Biochemist: The site on this bacterial helix-turn-helix protein is crowded with arginines, lysines and serines, with glutamates in among them. How does a binder satisfy so many polar groups that water already serves well?

The target is: MIPSLITPIEVQSQLAQRFKMLRLSAGYKRSTLSKRAGVSESSLKRFENSGEISLRNLLRLTHSIGHLQDFNSLFQLPDATSLAELKENIEKKTPKRGRF

The starting minibinder, 80 residues long, is: SNLAEEVRAILDKGPEEARRGFAELIARHPGNEIVRRLADLYDRMEKLDDDDEAEESDGGDSEAEINAEISRLIRELENQ

Folding the sequences together gives this model.
Amino acid sequence: MIPSLITPIEVQSQLAQRFKMLRLSAGYKRSTLSKRAGVSESSLKRFENSGEISLRNLLRLTHSIGHLQDFNSLFQLPDATSLAELKENIEKKTPKRGRF
Amino acid sequence: SNLAEEVRAILDKGPEEARRGFAELIARHPGNEIVRRLADLYDRMEKLDDDDEAEESDGGDSEAEINAEISRLIRELENQ
């Protein structure tokens, strides 16, 4: 596939739509889920409408529907597909500070 | 000033803390009508029917309109 030039706003909209579908699939009203997550209904409605949300509240919401683990794969270094590759990656030192 | 960031922080709170946050913000900026309107819009958003049935025509459009106005007012605060 040609690499997409997706923008941050497009990612926000996609996440909002996907979260809404997860909530609806689980059968939760926004009042129920917002109370469980400890966020206001306004915050959840705002997220589902425009994707605007703090990281903290996004994580609280995804935890409340049992999907916090979806974040486990974000920002990981490339996969190691073998034990040897895993050992090699552990033995390499990552930079301790930025260089630029 | 950083008033828009204070509003964003208030919007991240639970409903009781958010209401207190807006009350405190209004007290610190008594002549700022934008802050008063944001507090009102927040309350209206909280009170909207949670019913997803609106199918974007009623609740979705009304909810979307309130959200758009909140976003517009926050940007207006940024430009002050």

Structural biologist: We can follow swaps in the binder step by step, comparing each with the working design, the best one so far. All structures and binding effects here are computed, not measured.

Biochemist: Take isoleucine 70 to asparagine, in helix 4. The isoleucine grazes target Arg46. Would ordering that give me a better binder?

Structural biologist: No, a worse one is predicted, with no reliable pose. Such a light contact explains little, though asparagine may weaken the helix.

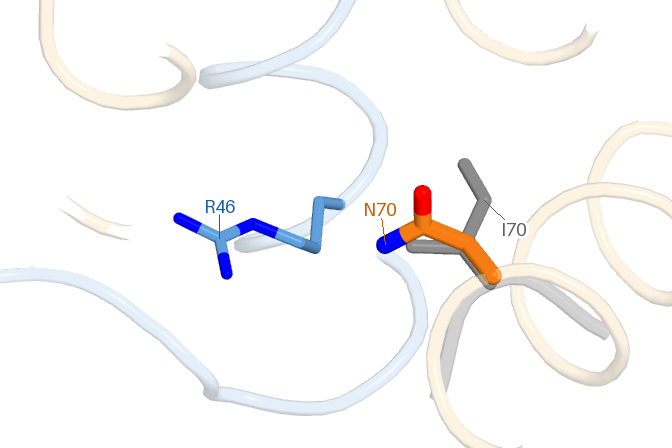
Isoleucine 70 to asparagine beside target Arg46, with the old side chain gray, the new one orange and the target's residues blue. Only one of the repeated predictions is pictured each time, with dashes for its possible hydrogen bonds; the text follows the consensus of the predictions, so the two can differ.

Biochemist: Loop residue Gly60 has no lasting contact with the target. Does glycine 60 to glutamate leave binding intact?

Structural biologist: Yes, essentially untouched in the model. Glutamate finds no steady partner either, and the working design stays as it is.

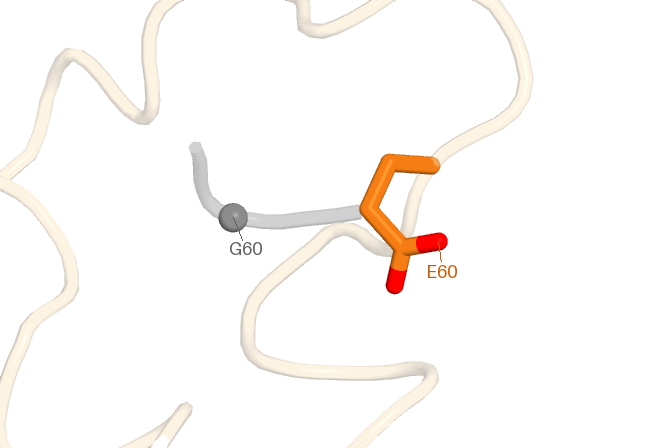
Glycine 60 to glutamate, with the old binder overlaid on the new pose and no target residue near enough to draw.

Biochemist: The backbone of loop residue Leu48 hydrogen-bonds to target Lys45, and Ile70 brushes target Arg46. Does leucine 48 to alanine, with isoleucine 70 to valine, reduce affinity?

Structural biologist: Yes, predicted affinity falls, and the pose becomes uncertain. Both side chains shrink, perhaps loosening the packing, but neither can be blamed alone.

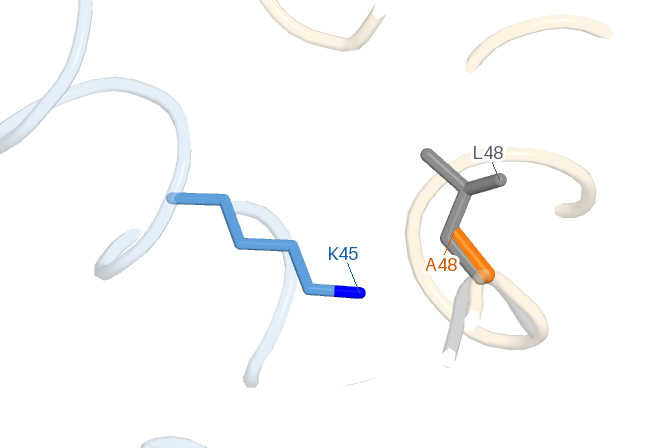
Leucine 48 to alanine, with target Lys45.

Biochemist: Ala64, in helix 4, only just reaches target Asn49. Alanine 64 to leucine: keep or toss?

Structural biologist: Toss; modelled binding worsens. No dependable pose emerges, possibly because leucine needs more room than there is.

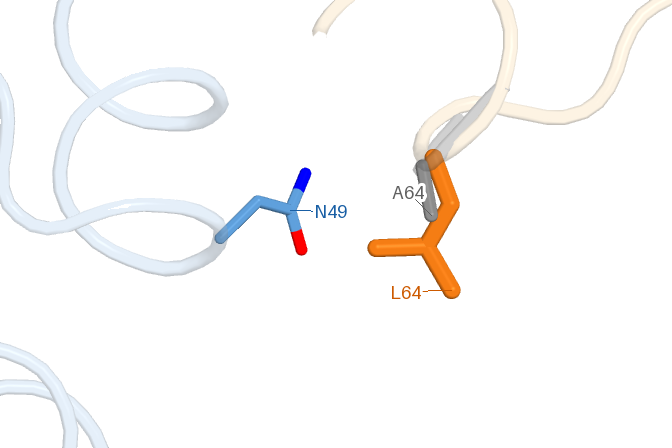
Alanine 64 to leucine, with target Asn49.

Biochemist: In the same helix, Asn67 hydrogen-bonds to target Arg46 and Ser50 and rests against Arg46 and Asn49. Ser71 also bonds to Arg46. Would asparagine 67 to aspartate, with serine 71 to asparagine, be a better order?

Structural biologist: Yes, a better binder is predicted, and it becomes the working design. Asp67 forms a salt bridge with Arg46 while retaining the packing and the Ser50 bond. Asn71 bonds to both Arg46 and Ser50. Charge pairing and longer reach could each help, so the pair shares the credit.

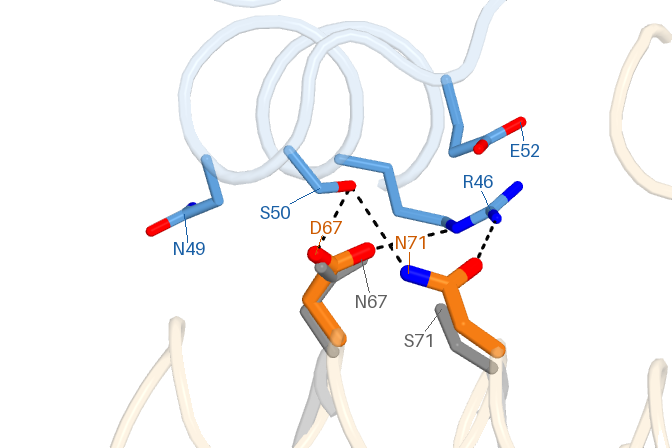
Asparagine 67 to aspartate and serine 71 to asparagine, with target Arg46, Asn49, Ser50 and Glu52.

Biochemist: Loop residue Asp50 lies against target Lys29, Arg30 and Ser31, hydrogen-bonding to the serine, with target Glu41 nearby. Does binding survive aspartate 50 to proline?

Structural biologist: Yes, and it is predicted to improve, so proline joins the working design. It packs against Glu41, while binder Asp51 picks up contacts with Lys29 and the Arg30 backbone, although binder Pro15 and Tyr42 leave target Ser40. Proline may stiffen the loop usefully while removing a repulsion between acids.

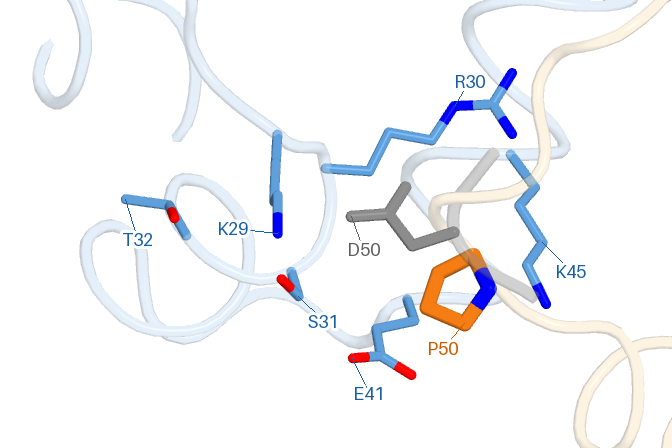
Aspartate 50 to proline, with target Lys29, Arg30, Ser31 and Glu41 among the residues shown.

Biochemist: Glu63, in helix 4, makes a salt bridge with target Arg30, packs against Lys45 and hydrogen-bonds to Asn49. Does glutamate 63 to alanine lower affinity?

Structural biologist: Yes, the model has it dropping. Alanine scarcely reaches Lys45 or Asn49. Binder Glu53 pairs with Arg30 instead, apparently without making up the loss.

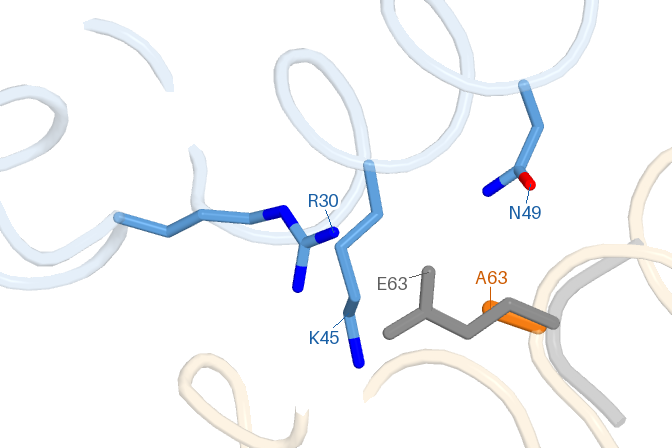
Glutamate 63 to alanine, with target Arg30, Lys45 and Asn49.

Biochemist: Asn71 hydrogen-bonds to target Arg46 and Ser50. Keep or toss asparagine 71 to glutamate?

Structural biologist: Toss; predicted binding weakens. Glutamate makes a salt bridge with Arg46, but gives up Ser50 and presses against target Glu52. That like charge probably outweighs the new attraction.

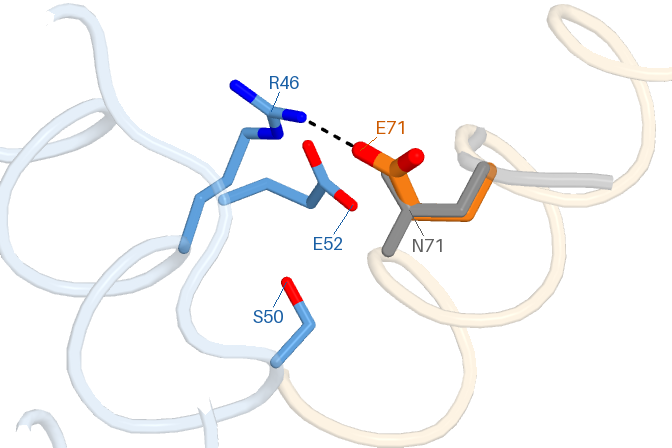
Asparagine 71 to glutamate, with target Arg46, Ser50 and Glu52.

Biochemist: Loop residue Lys13 skims target Ser40. Would lysine 13 to histidine get me a better binder?

Structural biologist: No, an equivalent one is expected, so lysine stays. Histidine is just as peripheral, and binder Glu46 loses its bond to the backbone of target Ser42 at no evident cost.

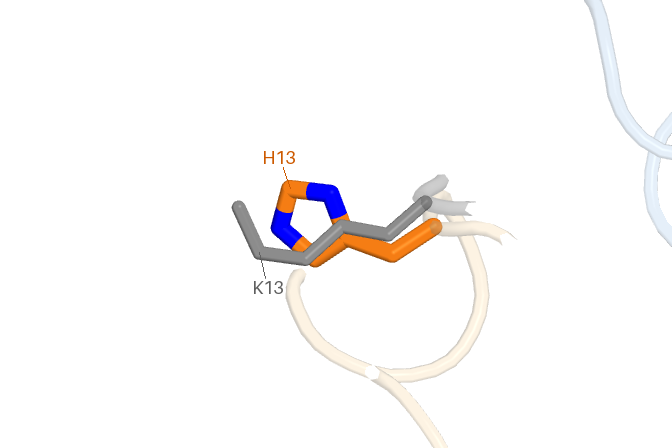
Lysine 13 to histidine, with no target residue close enough to show.

Biochemist: Met45, in helix 3, packs against target Ser42 and Lys45, and its backbone bonds to that lysine. Does methionine 45 to glutamine preserve binding?

Structural biologist: No, it severely impairs modelled binding. The backbone bond remains, but the packing goes, and binder Glu46 loses some of its hold on Ser42. Methionine probably offers a nonpolar surface for the lysine's carbon chain that an amide cannot match.

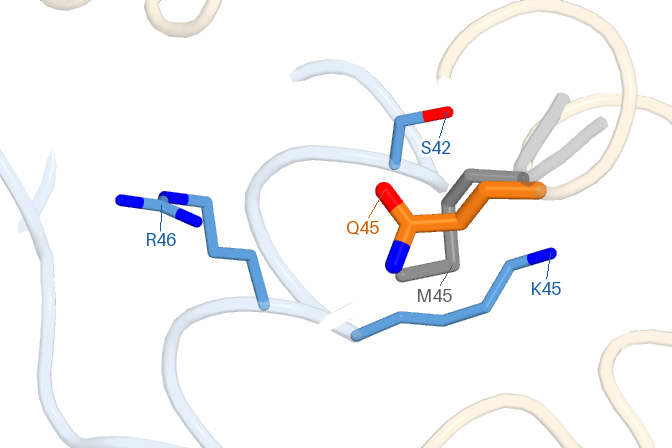
Methionine 45 to glutamine, with target Ser42, Lys45 and Arg46.

Biochemist: Next door, Glu46 sits against target Ser42, hydrogen-bonding to its side chain and backbone. Does glutamate 46 to leucine cost affinity?

Structural biologist: Yes, the predicted loss is large, and no trustworthy pose remains. Leucine's side chain cannot accept hydrogen bonds, which likely removes an anchor.

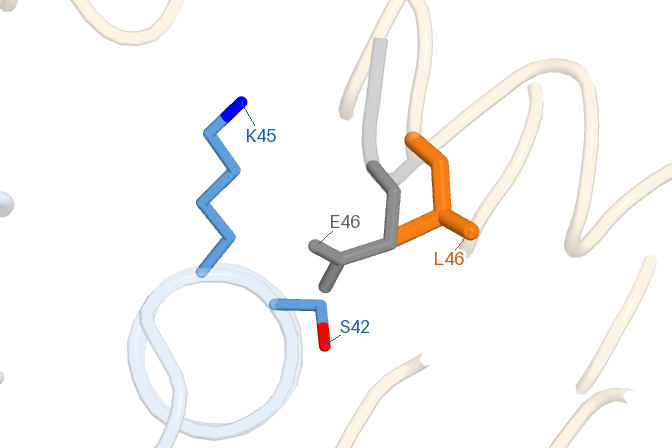
Glutamate 46 to leucine, with target Ser42 and Lys45.

Biochemist: The backbone of Leu11, in helix 1, bonds to target Ser43, and Lys13 grazes target Ser40. Leucine 11 to isoleucine plus lysine 13 to arginine: keep or toss?

Structural biologist: Toss; computed binding worsens. Ile11 retains the bond and adds packing on target Arg46, while Arg13 stays marginal. The contacts don't explain the loss or single out either swap.

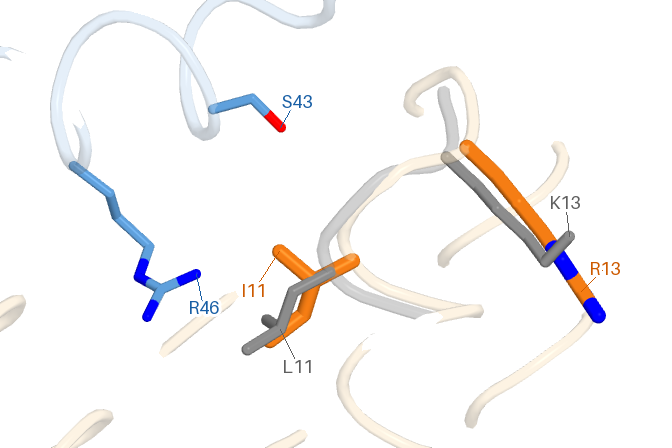
Leucine 11 to isoleucine and lysine 13 to arginine, with target Ser43 and Arg46.

Biochemist: Loop residue Glu53 forms a salt bridge with target Arg23, though it is also near target Glu48. Would ordering glutamate 53 to histidine improve on what I have?

Structural biologist: No, it is predicted to bind worse. Histidine makes no lasting contact. Binder Asp52 takes over Arg23, but the original bridge seems worth more, even with an acid nearby.

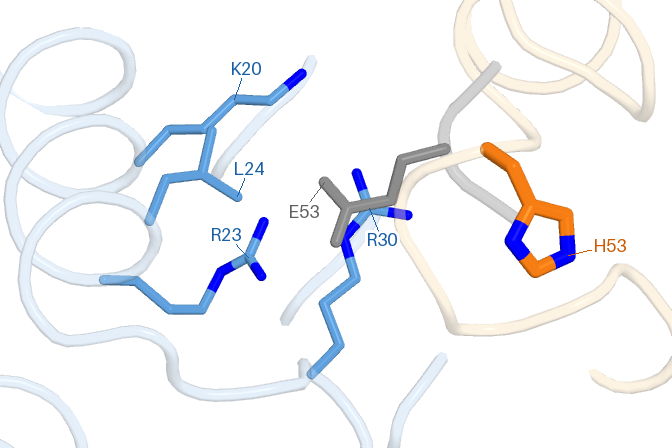
Glutamate 53 to histidine, with target Lys20, Arg23, Leu24 and Arg30.

Biochemist: Loop residue Gly14 has only a glancing contact with target Ser40. Does glycine 14 to glutamine leave binding intact?

Structural biologist: Yes, and the model has it improving, so this is the new working design. Glutamine hydrogen-bonds to the backbone of target Gly38, and the backbone of binder Pro50 bonds to target Arg30. Those gains plausibly outweigh binder Glu46 loosening its grip on target Ser42.

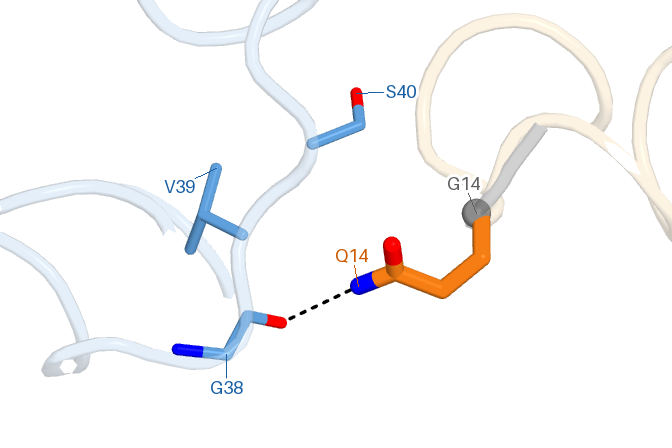
Glycine 14 to glutamine, with target Gly38, Val39 and Ser40.

Biochemist: Asp67 pairs with target Arg46, bonds to Ser50 and packs against Arg46 and Asn49. Does aspartate 67 to glutamate reduce affinity?

Structural biologist: Yes, sharply, in the prediction. The salt bridge and its packing persist, but both this residue and binder Asn71 lose target Ser50. Binder Met45 and Ile70 lose packing too. The extra methylene probably pushes a close-fitting network out of register.

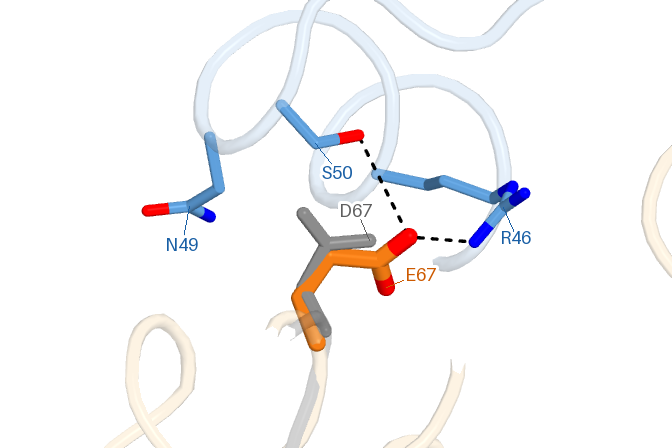
Aspartate 67 to glutamate, with target Arg46, Asn49 and Ser50.

Biochemist: Pro50 rests on target Glu41, and its backbone bonds to target Arg30. Proline 50 to tryptophan: keep or toss?

Structural biologist: Toss; modelled binding is far worse. Tryptophan merely brushes target Lys45, and binder Glu53 loses its bridge to target Arg23. Proline's compact, constrained shape seems to matter, beyond its lack of charge.

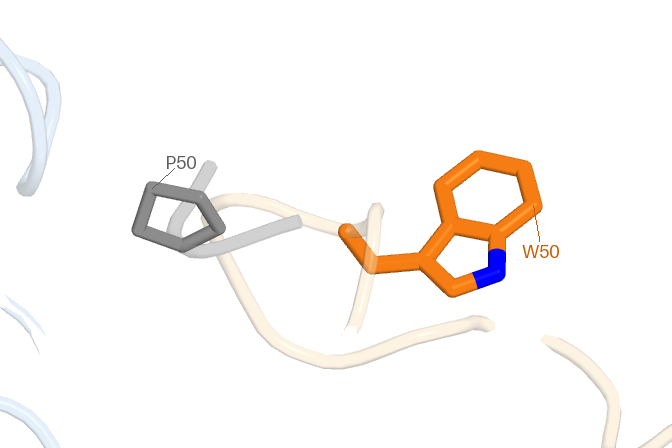
Proline 50 to tryptophan, with the old binder overlaid on the new pose and no target residue within drawing range.

Biochemist: Leu11 meets target Ser43 through a backbone hydrogen bond. Would leucine 11 to alanine be a better binder to order?

Structural biologist: No, the prediction is about the same, so leucine stays. Alanine makes the same bond, which suggests that the side chain contributes little, although a few contacts shift elsewhere.

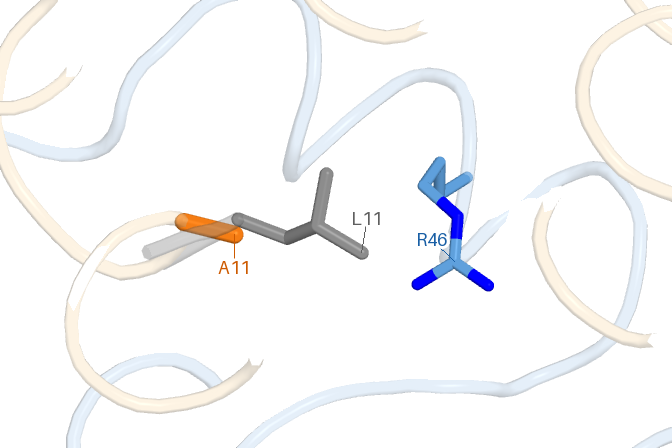
Leucine 11 to alanine, with target Arg46.

Biochemist: In the current working design, Glu46 just hydrogen-bonds to the side chain of target Ser42. Does glutamate 46 to leucine leave binding intact here?

Structural biologist: No, it again impairs predicted binding, though by less than before. Leucine finds no steady contact, and binder Met45 slips off Ser42 while Ile70 leaves target Arg46. The hydrogen bond may help seat the surrounding packing.

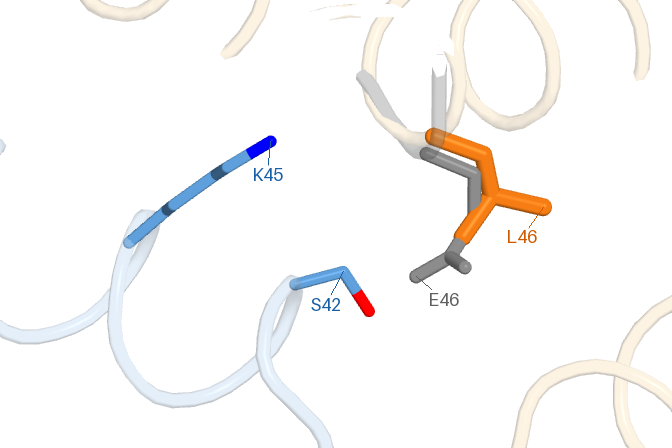
Glutamate 46 to leucine in the design carrying Gln14, with target Ser42 and Lys45.

Biochemist: Which design comes out best overall?

Structural biologist: The one carrying glycine 14 to glutamine, aspartate 50 to proline, asparagine 67 to aspartate and serine 71 to asparagine. It is predicted to bind far better than the start, with a confidently modelled interface.

Its sequence is: SNLAEEVRAILDKQPEEARRGFAELIARHPGNEIVRRLADLYDRMEKLDPDDEAEESDGGDSEAEIDAEINRLIRELENQ

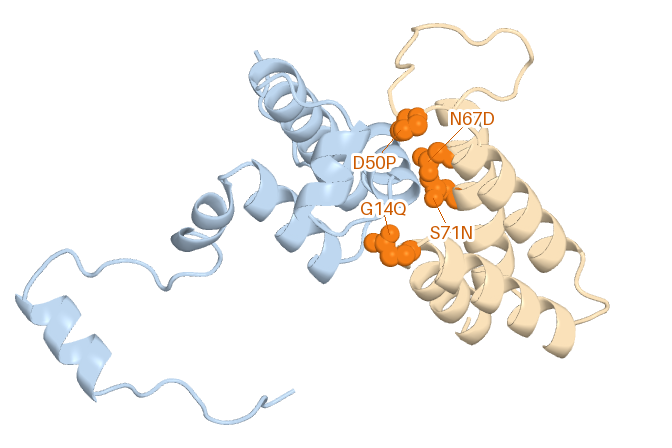
The whole final complex, with the target pale blue, the binder pale orange and the side chains that differ from the start as orange spheres.

Biochemist: So what does this target want from a binder?

Structural biologist: The predictions favor precisely placed acids with some nonpolar support. In helix 4, that means a short aspartate at 67 and a neutral asparagine at 71 around target Arg46 and Ser50, with Glu63 reaching target Arg30. In helix 3, Met45 packs against target Ser42 and Lys45, while Glu46 bonds to that serine. In the loops, they favor proline at 50, glutamate at 53 for target Arg23, and glutamine at 14 for the backbone of target Gly38. Binder positions 11, 13 and 60 each tolerate the lone swap tried there.

They disfavor a longer acid at 67, an acid at 71 beside target Glu52, added bulk at 50 or 64, a polar amide at 45 or 70, and removing the carboxylate at 46, 53 or 63. Even on this arginine-rich surface, a salt bridge appears to pay only when its reach and its neighbors suit it.